The starting design is a 91-residue minibinder that rests one face of its β-sheet against a PemK/MazF family toxin from a type II toxin-antitoxin system of an unclassified Paenibacillus. All structures and binding outcomes here are computer predictions, not measurements.

Target sequence: MSYIPSQGDIIYLDFNPTKGYEQAGHRPAVVVSNNEFHRTGMMMVVPVTNTIQRHPLHIHLNEDNKIKGKIMCEQMKSLDYKARSPYKVDVLPSSILEEVIEIIQSCF

Starting binder sequence: EKRISIKDAAKILGLNLDGMEEDGDMSYLEREKENETIEVFIDKKNGILWIRIRIKKDKNSKRSRLFVPGSYDPETDTVDESAFMKVINYQ

In silico complex, binder last:
Amino acid sequence: MSYIPSQGDIIYLDFNPTKGYEQAGHRPAVVVSNNEFHRTGMMMVVPVTNTIQRHPLHIHLNEDNKIKGKIMCEQMKSLDYKARSPYKVDVLPSSILEEVIEIIQSCF
Amino acid sequence: EKRISIKDAAKILGLNLDGMEEDGDMSYLEREKENETIEVFIDKKNGILWIRIRIKKDKNSKRSRLFVPGSYDPETDTVDESAFMKVINYQ
Repeated sequence: MSYIPSQGDIIYLDFNPTKGYEQAGHRPAVVVSNNEFHRTGMMMVVPVTNTIQRHPLHIHLNEDNKIKGKIMCEQMKSLDYKARSPYKVDVLPSSILEEVIEIIQSCF
Repeated sequence: EKRISIKDAAKILGLNLDGMEEDGDMSYLEREKENETIEVFIDKKNGILWIRIRIKKDKNSKRSRLFVPGSYDPETDTVDESAFMKVINYQ
């Protein structure tokens, strides 16, 4: 069975190849796109980082999550999930997901 | 476009600029009240001001968050007045 993204999933995927300031490497990410959008074969994700420097667009994960770090809302990316072999490791609390979406929306 | 000095903006928001912290390339200041947190981020390198407000409506309600981007001019020590007014109107 292939993985199909659900909004709020925390997944691992390989972000390579990337260019410039784009976040690279194999790392956790949050699925922010809705489930209807995923029928296209695409997903929109925001990566998670372990950096400790404050950033206005970063949101900390709860201590209850298995994955630690900060969600980098400025690094949202649309990716073909079938081509990148993502796998689910956790689920983001809905309250934090709402904050992530609010921050992303403020960039428009 | 109208601009306001960071001193005047901070005074209106009740922020004490003496409490400004340096965190890498980012300057950071926060004020926390019982039901409201205001955070100010200044990216001096890129000339960006960010204001983040969190308002707790009650003990059992979802928190509200507003994020307001703006500009900061390090040569004049001024910020975008319109971004500042969005913060005022949100409260």

The sheet covers two patches. At a target loop, binder E21, D23 and Y28 meet target R54, while binder M26, F41 and W50 gather around target P56, and binder R52 hydrogen-bonds to the backbone of target P56 and H58. At a neighbouring helix, binder K62 and R65 form salt bridges with target E98 and E99, respectively. Binder F67 spans both patches. Each design below is built on the current lead, the best so far, and compared with it.

Is M26S predicted to weaken or strengthen this binder's grip on the target?

Result: Neither, the modelled grip is essentially unchanged, and the starting design stays. Serine gives up methionine's packing against target P56 and only grazes target Q53. Two new contacts may compensate: the binder's own R54 pairs with target E99, and binder S64 makes a backbone hydrogen bond to target E102.

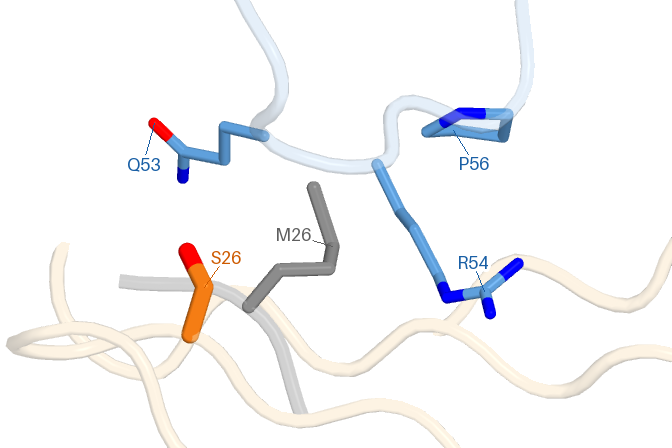
M26S, with the old side chain in gray, the new one in orange, and target Q53, R54 and P56 in blue. Dashes in these pictures mark polar contacts in a single prediction; the discussion ignores those that don't recur across predictions.

Would Y28S/R52Y be expected to tighten or loosen the grip?

Result: Loosen it, so the pair is dropped. The binder can no longer be placed reliably. Serine lacks the ring that lay against target R54, and tyrosine lacks arginine's multiple donors for the backbone of target P56 and H58. Either loss could be responsible.

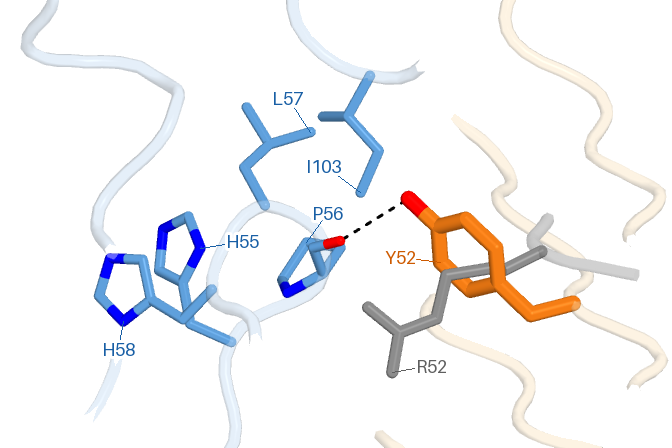
R52Y beside target H55, P56, L57, H58 and I103.

Does D23E/R54K/P69R compromise predicted binding relative to the current lead?

Result: No, it's an improvement, and all three edits carry forward. Binder E23 keeps the salt bridge to target R54, though not the aspartate's packing or backbone hydrogen bond. Binder K54 just brushes target E99, and R69 finds no lasting partner where proline skimmed target S106. These contacts do not explain the gain.

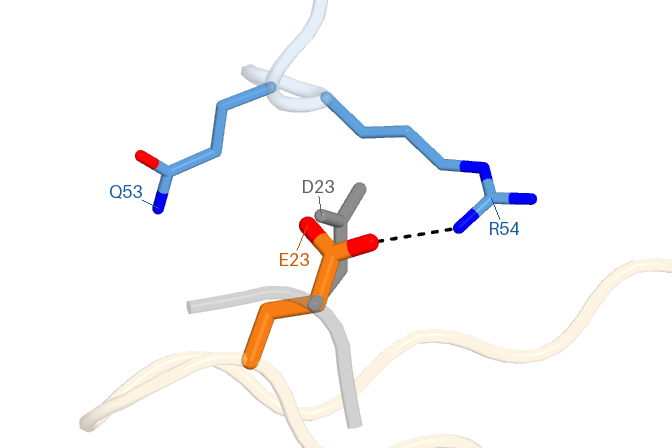
D23E next to target Q53 and R54.

Is the K2E design a stronger predicted binder than the current lead?

Result: No, equivalent, and K2 stays. Neither lysine nor glutamate at this binder loop position holds a contact with the target, which probably explains why even a charge reversal is tolerated.

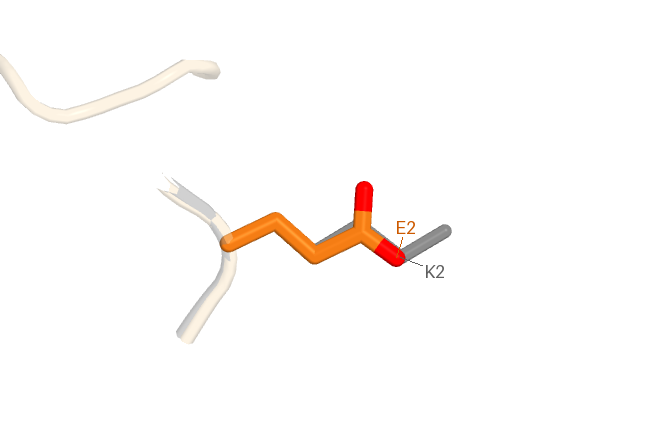
K2E, with the old binder laid onto the new pose and no target residue near enough to draw.

Is E23D/G70N/E81I predicted to harm binding?

Result: No, it is likely neutral, and the current lead stands. Back as aspartate, binder residue 23 trades its salt bridge with target R54 for a hydrogen bond to that residue's backbone and packing against target Q53, perhaps an even exchange. Binder positions 70 and 81 engage the target neither before nor after.

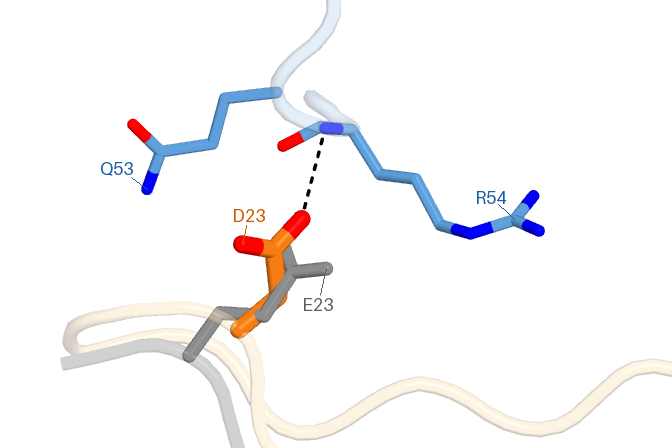
E23D alongside target Q53 and R54.

Does computed binding get worse or better with E23D/F41Q/R52K?

Result: Far worse, most likely, and the edits are discarded. No dependable pose emerges. In the current lead, F41 lies against target R54, H55 and P56, while binder R52 bonds to the backbone just beyond. Replacing the ring with polar glutamine could undo that packing, though shortening binder residues 23 and 52 may also contribute.

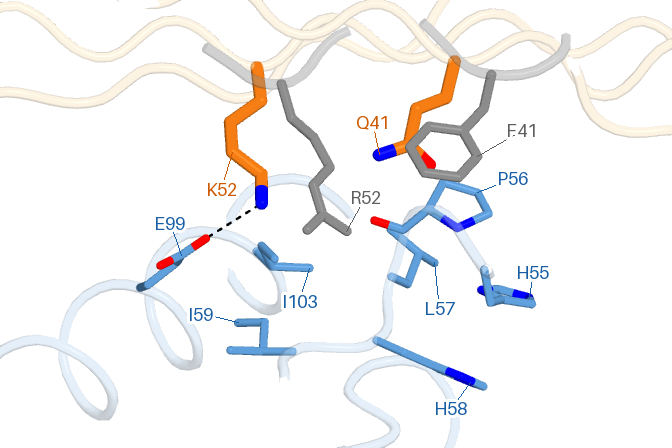
R52K and F41Q among target H55 to I59, E99 and I103.

Does E23T/Y28D/F67K weaken or strengthen the modelled grip?

Result: It weakens it greatly and is not kept. The binder's position becomes uncertain, so only the old contacts offer clues. Target R54 loses an acidic partner in binder E23 and a ring in Y28, while a charged lysine replaces the phenylalanine touching target I103. Disturbing both patches at once may be too much.

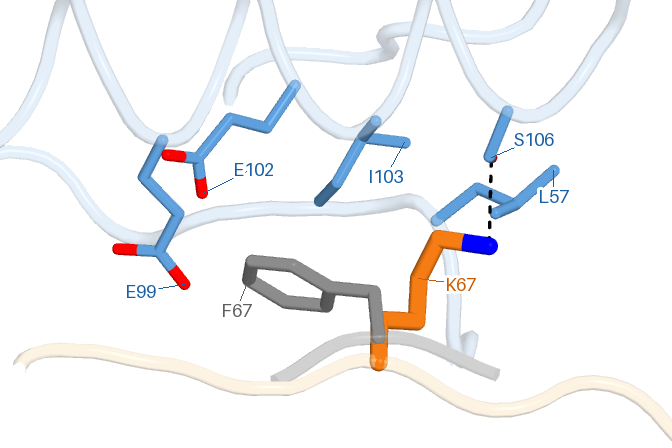
F67K with target L57, E99, E102, I103 and S106.

Would F41L/R52K/K54L tighten or loosen the predicted hold on the target?

Result: Loosen it, by a wide margin, so the current lead remains. There is no trustworthy pose to inspect. Leucine keeps binder position 41 hydrophobic but lacks the flat face that covered target R54, H55 and P56. Binder K54 had only a glancing contact with target E99, so suspicion falls mainly on positions 41 and 52, again changed together.

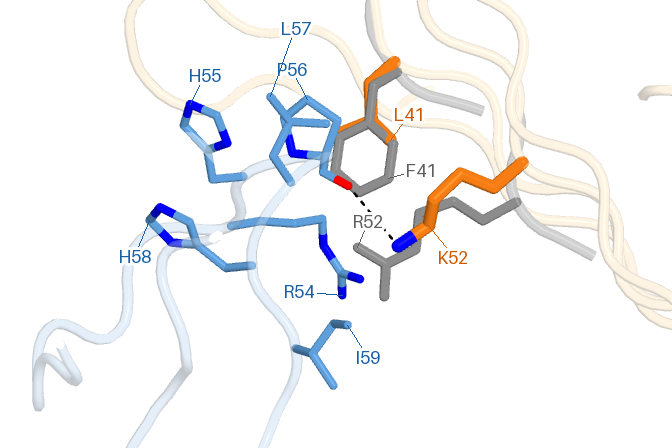
R52K and F41L along the target stretch from R54 to I59.

Does E21D/R65K compromise binding in the prediction?

Result: No, it matches the current lead, without replacing it. The shorter acid at binder position 21 still reaches target R54. Binder K65 loses arginine's packing and salt bridge with target E99, which suggests that this particular pairing is dispensable.

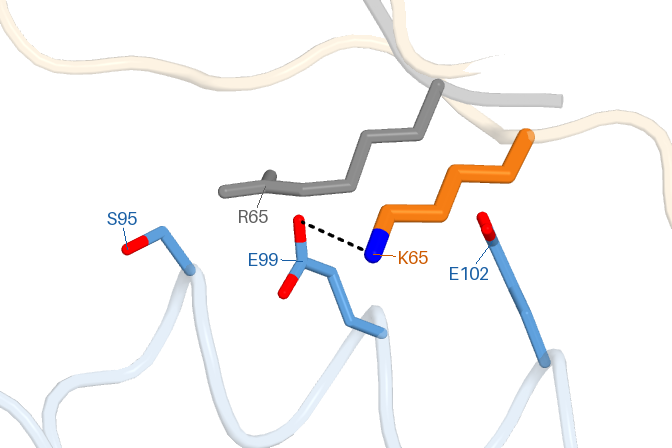
R65K near target S95, E99 and E102.

Is the E23K/F41M/R65P design expected to bind more strongly than the current lead?

Result: No, much more weakly, and it is set aside. Its placement is unresolved, and each edit has a plausible cost. Lysine brings positive charge where an acid paired with target R54, and methionine removes the ring lying on the target loop. Proline, which has no backbone NH, may distort the binder strand facing target E99.

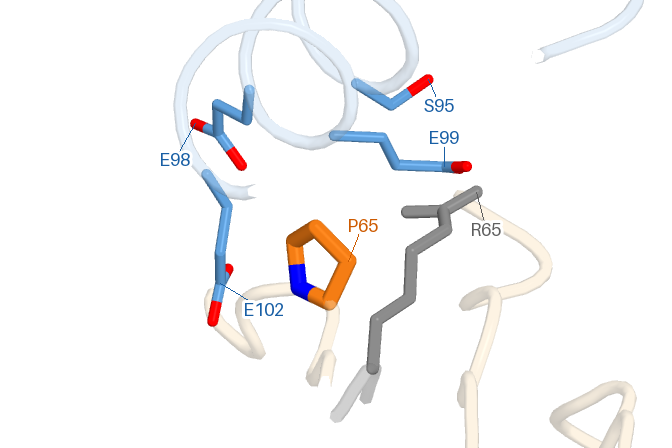
R65P with target S95, E98, E99 and E102.

Is F41M/R52E/R65Y likely to be harmful to modelled binding?

Result: Yes, likely very harmful, and nothing carries forward. No convincing complex is predicted. Glutamate at binder position 52 cannot donate the hydrogen bonds that arginine gave the backbone of target P56 and H58. The binder also loses its F41 ring and the charge that paired R65 with target E99, so the blame cannot be apportioned.

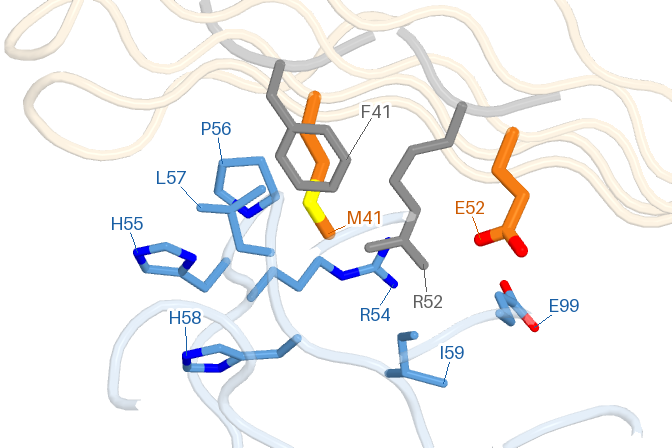
F41M and R52E with target R54 to I59 and E99.

Can you tell whether predicted binding gets worse or better with W50Y?

Result: Better, most likely, and this becomes the current lead. Tyrosine rests against target P56 and L57 just as tryptophan did. The smaller ring may fit this part of the loop more comfortably, but the unchanged partners leave the reason open.

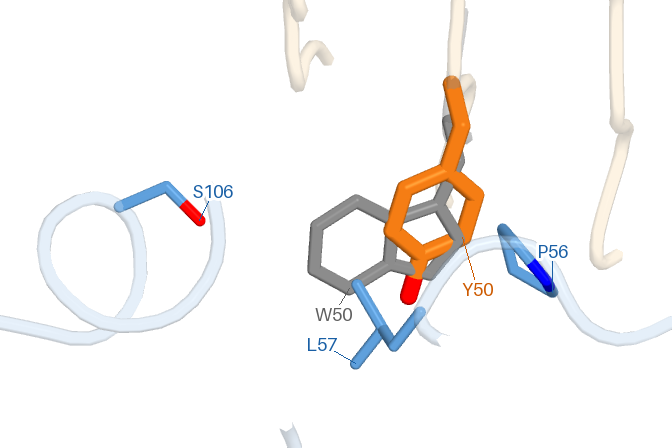
W50Y beside target P56, L57 and S106.

Is R52K/R63E expected to weaken or strengthen the binder's grip?

Result: Strengthen it, and both edits are adopted. Binder K52 keeps the hydrogen bond to the backbone of target P56 but not H58, and binder Y50 slips off target L57. Binder E63 sits near the like-charged target E99, normally a drawback. Meanwhile, binder R65 leaves target S95 and E99 for salt bridges with E98 and E102.

That rearrangement may outweigh the losses, though neither edit can claim the credit alone. Since K52 is acceptable here, the F41 edits become the likelier cause of the earlier setbacks that included R52K.

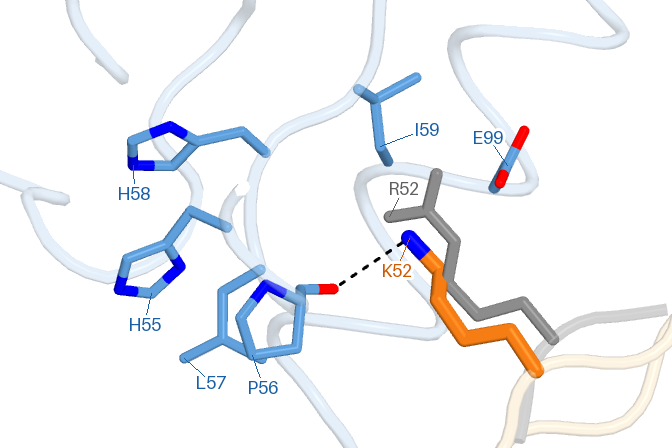
R52K with target H55 to I59 and E99.

Would K62P/F67L/Y90F tighten or loosen the computed grip?

Result: Tighten it, and all three join the current lead. Binder P62 gives up a salt bridge with target E98. Binder L67 keeps target I103 but sheds phenylalanine's contacts with L57 and S106, and position 90 stays off the interface. Proline might stiffen its loop usefully, but the contacts themselves do not account for the improvement.

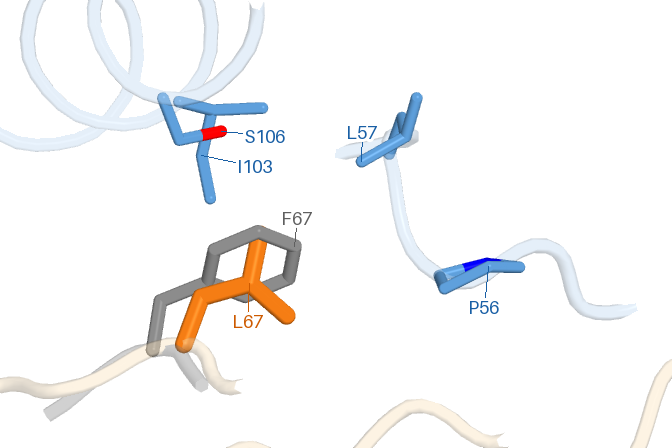
F67L near target P56, L57, I103 and S106.

Does Y50M compromise modelled binding relative to the current lead?

Result: Yes, severely, so Y50 stays. Methionine still touches target P56, but binder M26 loses its own contact with that proline, and a new hydrogen bond from binder Y28 to target R54 does not rescue the design. Both tryptophan and tyrosine serve at position 50, suggesting that the ring matters. Aromatic faces often stack well against proline.

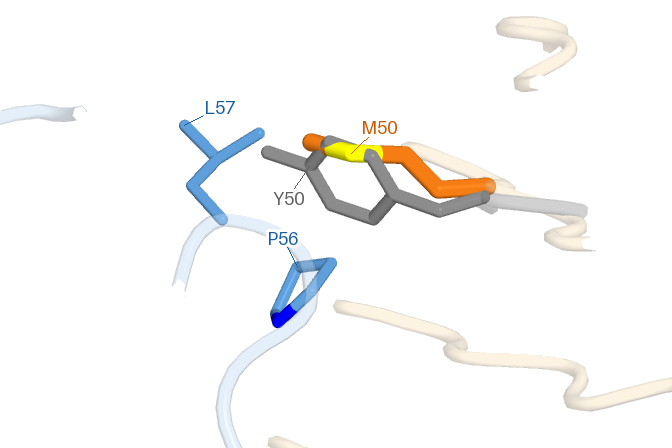
Y50M next to target P56 and L57.

Is the F41M design predicted to be a stronger binder than the current lead?

Result: No, far weaker, and F41 is retained. Phenylalanine spans target R54, H55 and P56, whereas methionine reaches only P56. Binder Y28 gains a hydrogen bond to the backbone of target R54, apparently too little to compensate. This lone edit supports the idea that the ring's broad coverage is needed, in keeping with every earlier design that replaced it.

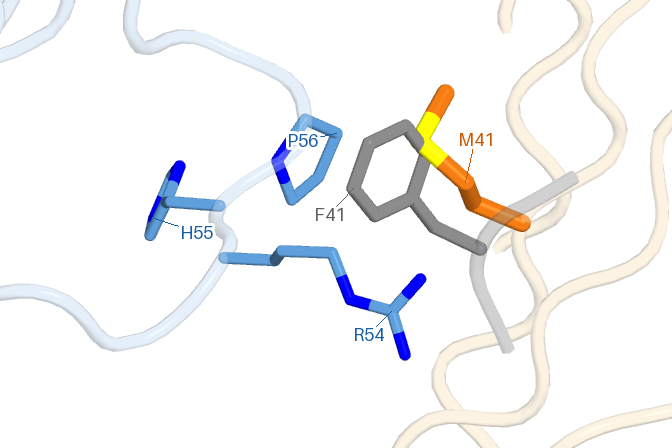
F41M against target R54, H55 and P56.

Is L67K expected to be harmful to binding?

Result: Yes, likely very harmful, and leucine stays. The lysine still lies against target I103 and even forms a salt bridge with target E102, but binder R69 loses a hydrogen bond it has by now made to target S106. That loss, along with the cost of drawing a charge out of water beside a hydrophobic patch, plausibly outweighs the new pairing.

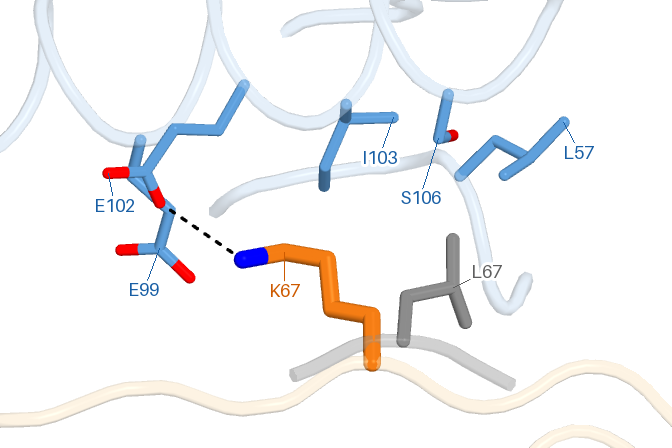
L67K among target L57, E99, E102, I103 and S106.

Does predicted binding to the target get worse or better with K56R?

Result: Most likely neither, so the edit is not taken up. The swap preserves the charge at a binder loop position where neither side chain has a stable target partner.

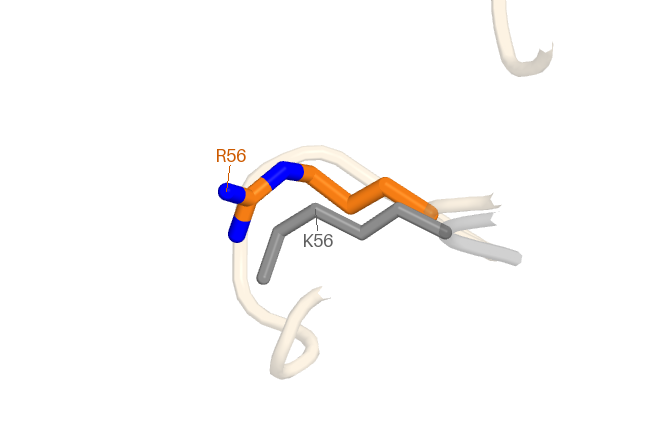
K56R, with no target residue close enough to be drawn.

The best design overall is the one completed by K62P/F67L/Y90F. It carries D23E/W50Y/R52K/R54K/K62P/R63E/F67L/P69R/Y90F, has a confidently modelled interface, and is predicted to bind far better than the start.

Final binder sequence: EKRISIKDAAKILGLNLDGMEEEGDMSYLEREKENETIEVFIDKKNGILYIKIKIKKDKNSPESRLLVRGSYDPETDTVDESAFMKVINFQ

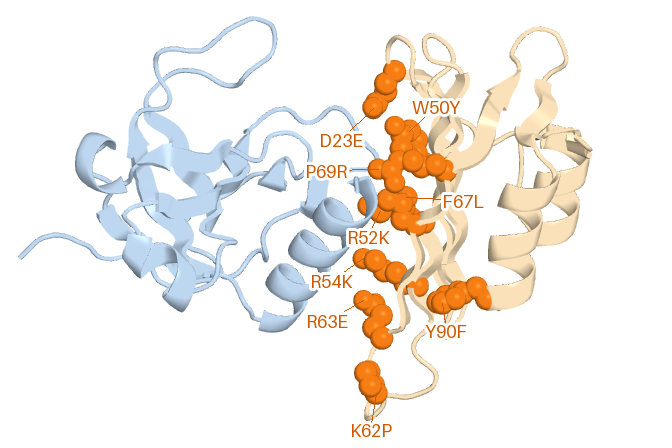
The whole final complex, with the target in pale blue, the binder in pale orange, and side chains that differ from the start as orange spheres.

Against this target, the predictions most clearly favor aromatic rings on the loop around P56: phenylalanine at binder position 41, covering target R54 to P56, and tyrosine in preference to tryptophan at 50. Beside them, position 52 suits lysine or arginine, which can donate a hydrogen bond to the target backbone. Acids at binder positions 21 and 23 and tyrosine at 28 surround target R54, although the evidence for these and for 52 comes from combined edits.

On the target helix, the predictions favor a hydrophobic side chain such as leucine at binder position 67, against target I103. Basic residues complete the final interface, with binder K54 meeting target E99, R65 meeting E102 and R69 meeting S106, though none is shown to be essential. Binder positions 2, 26 and 56 tolerate the swaps tried. The changes to avoid are removing the ring at 41 or 50, even for hydrophobic methionine, and placing lysine at 67, even when it gains a salt bridge.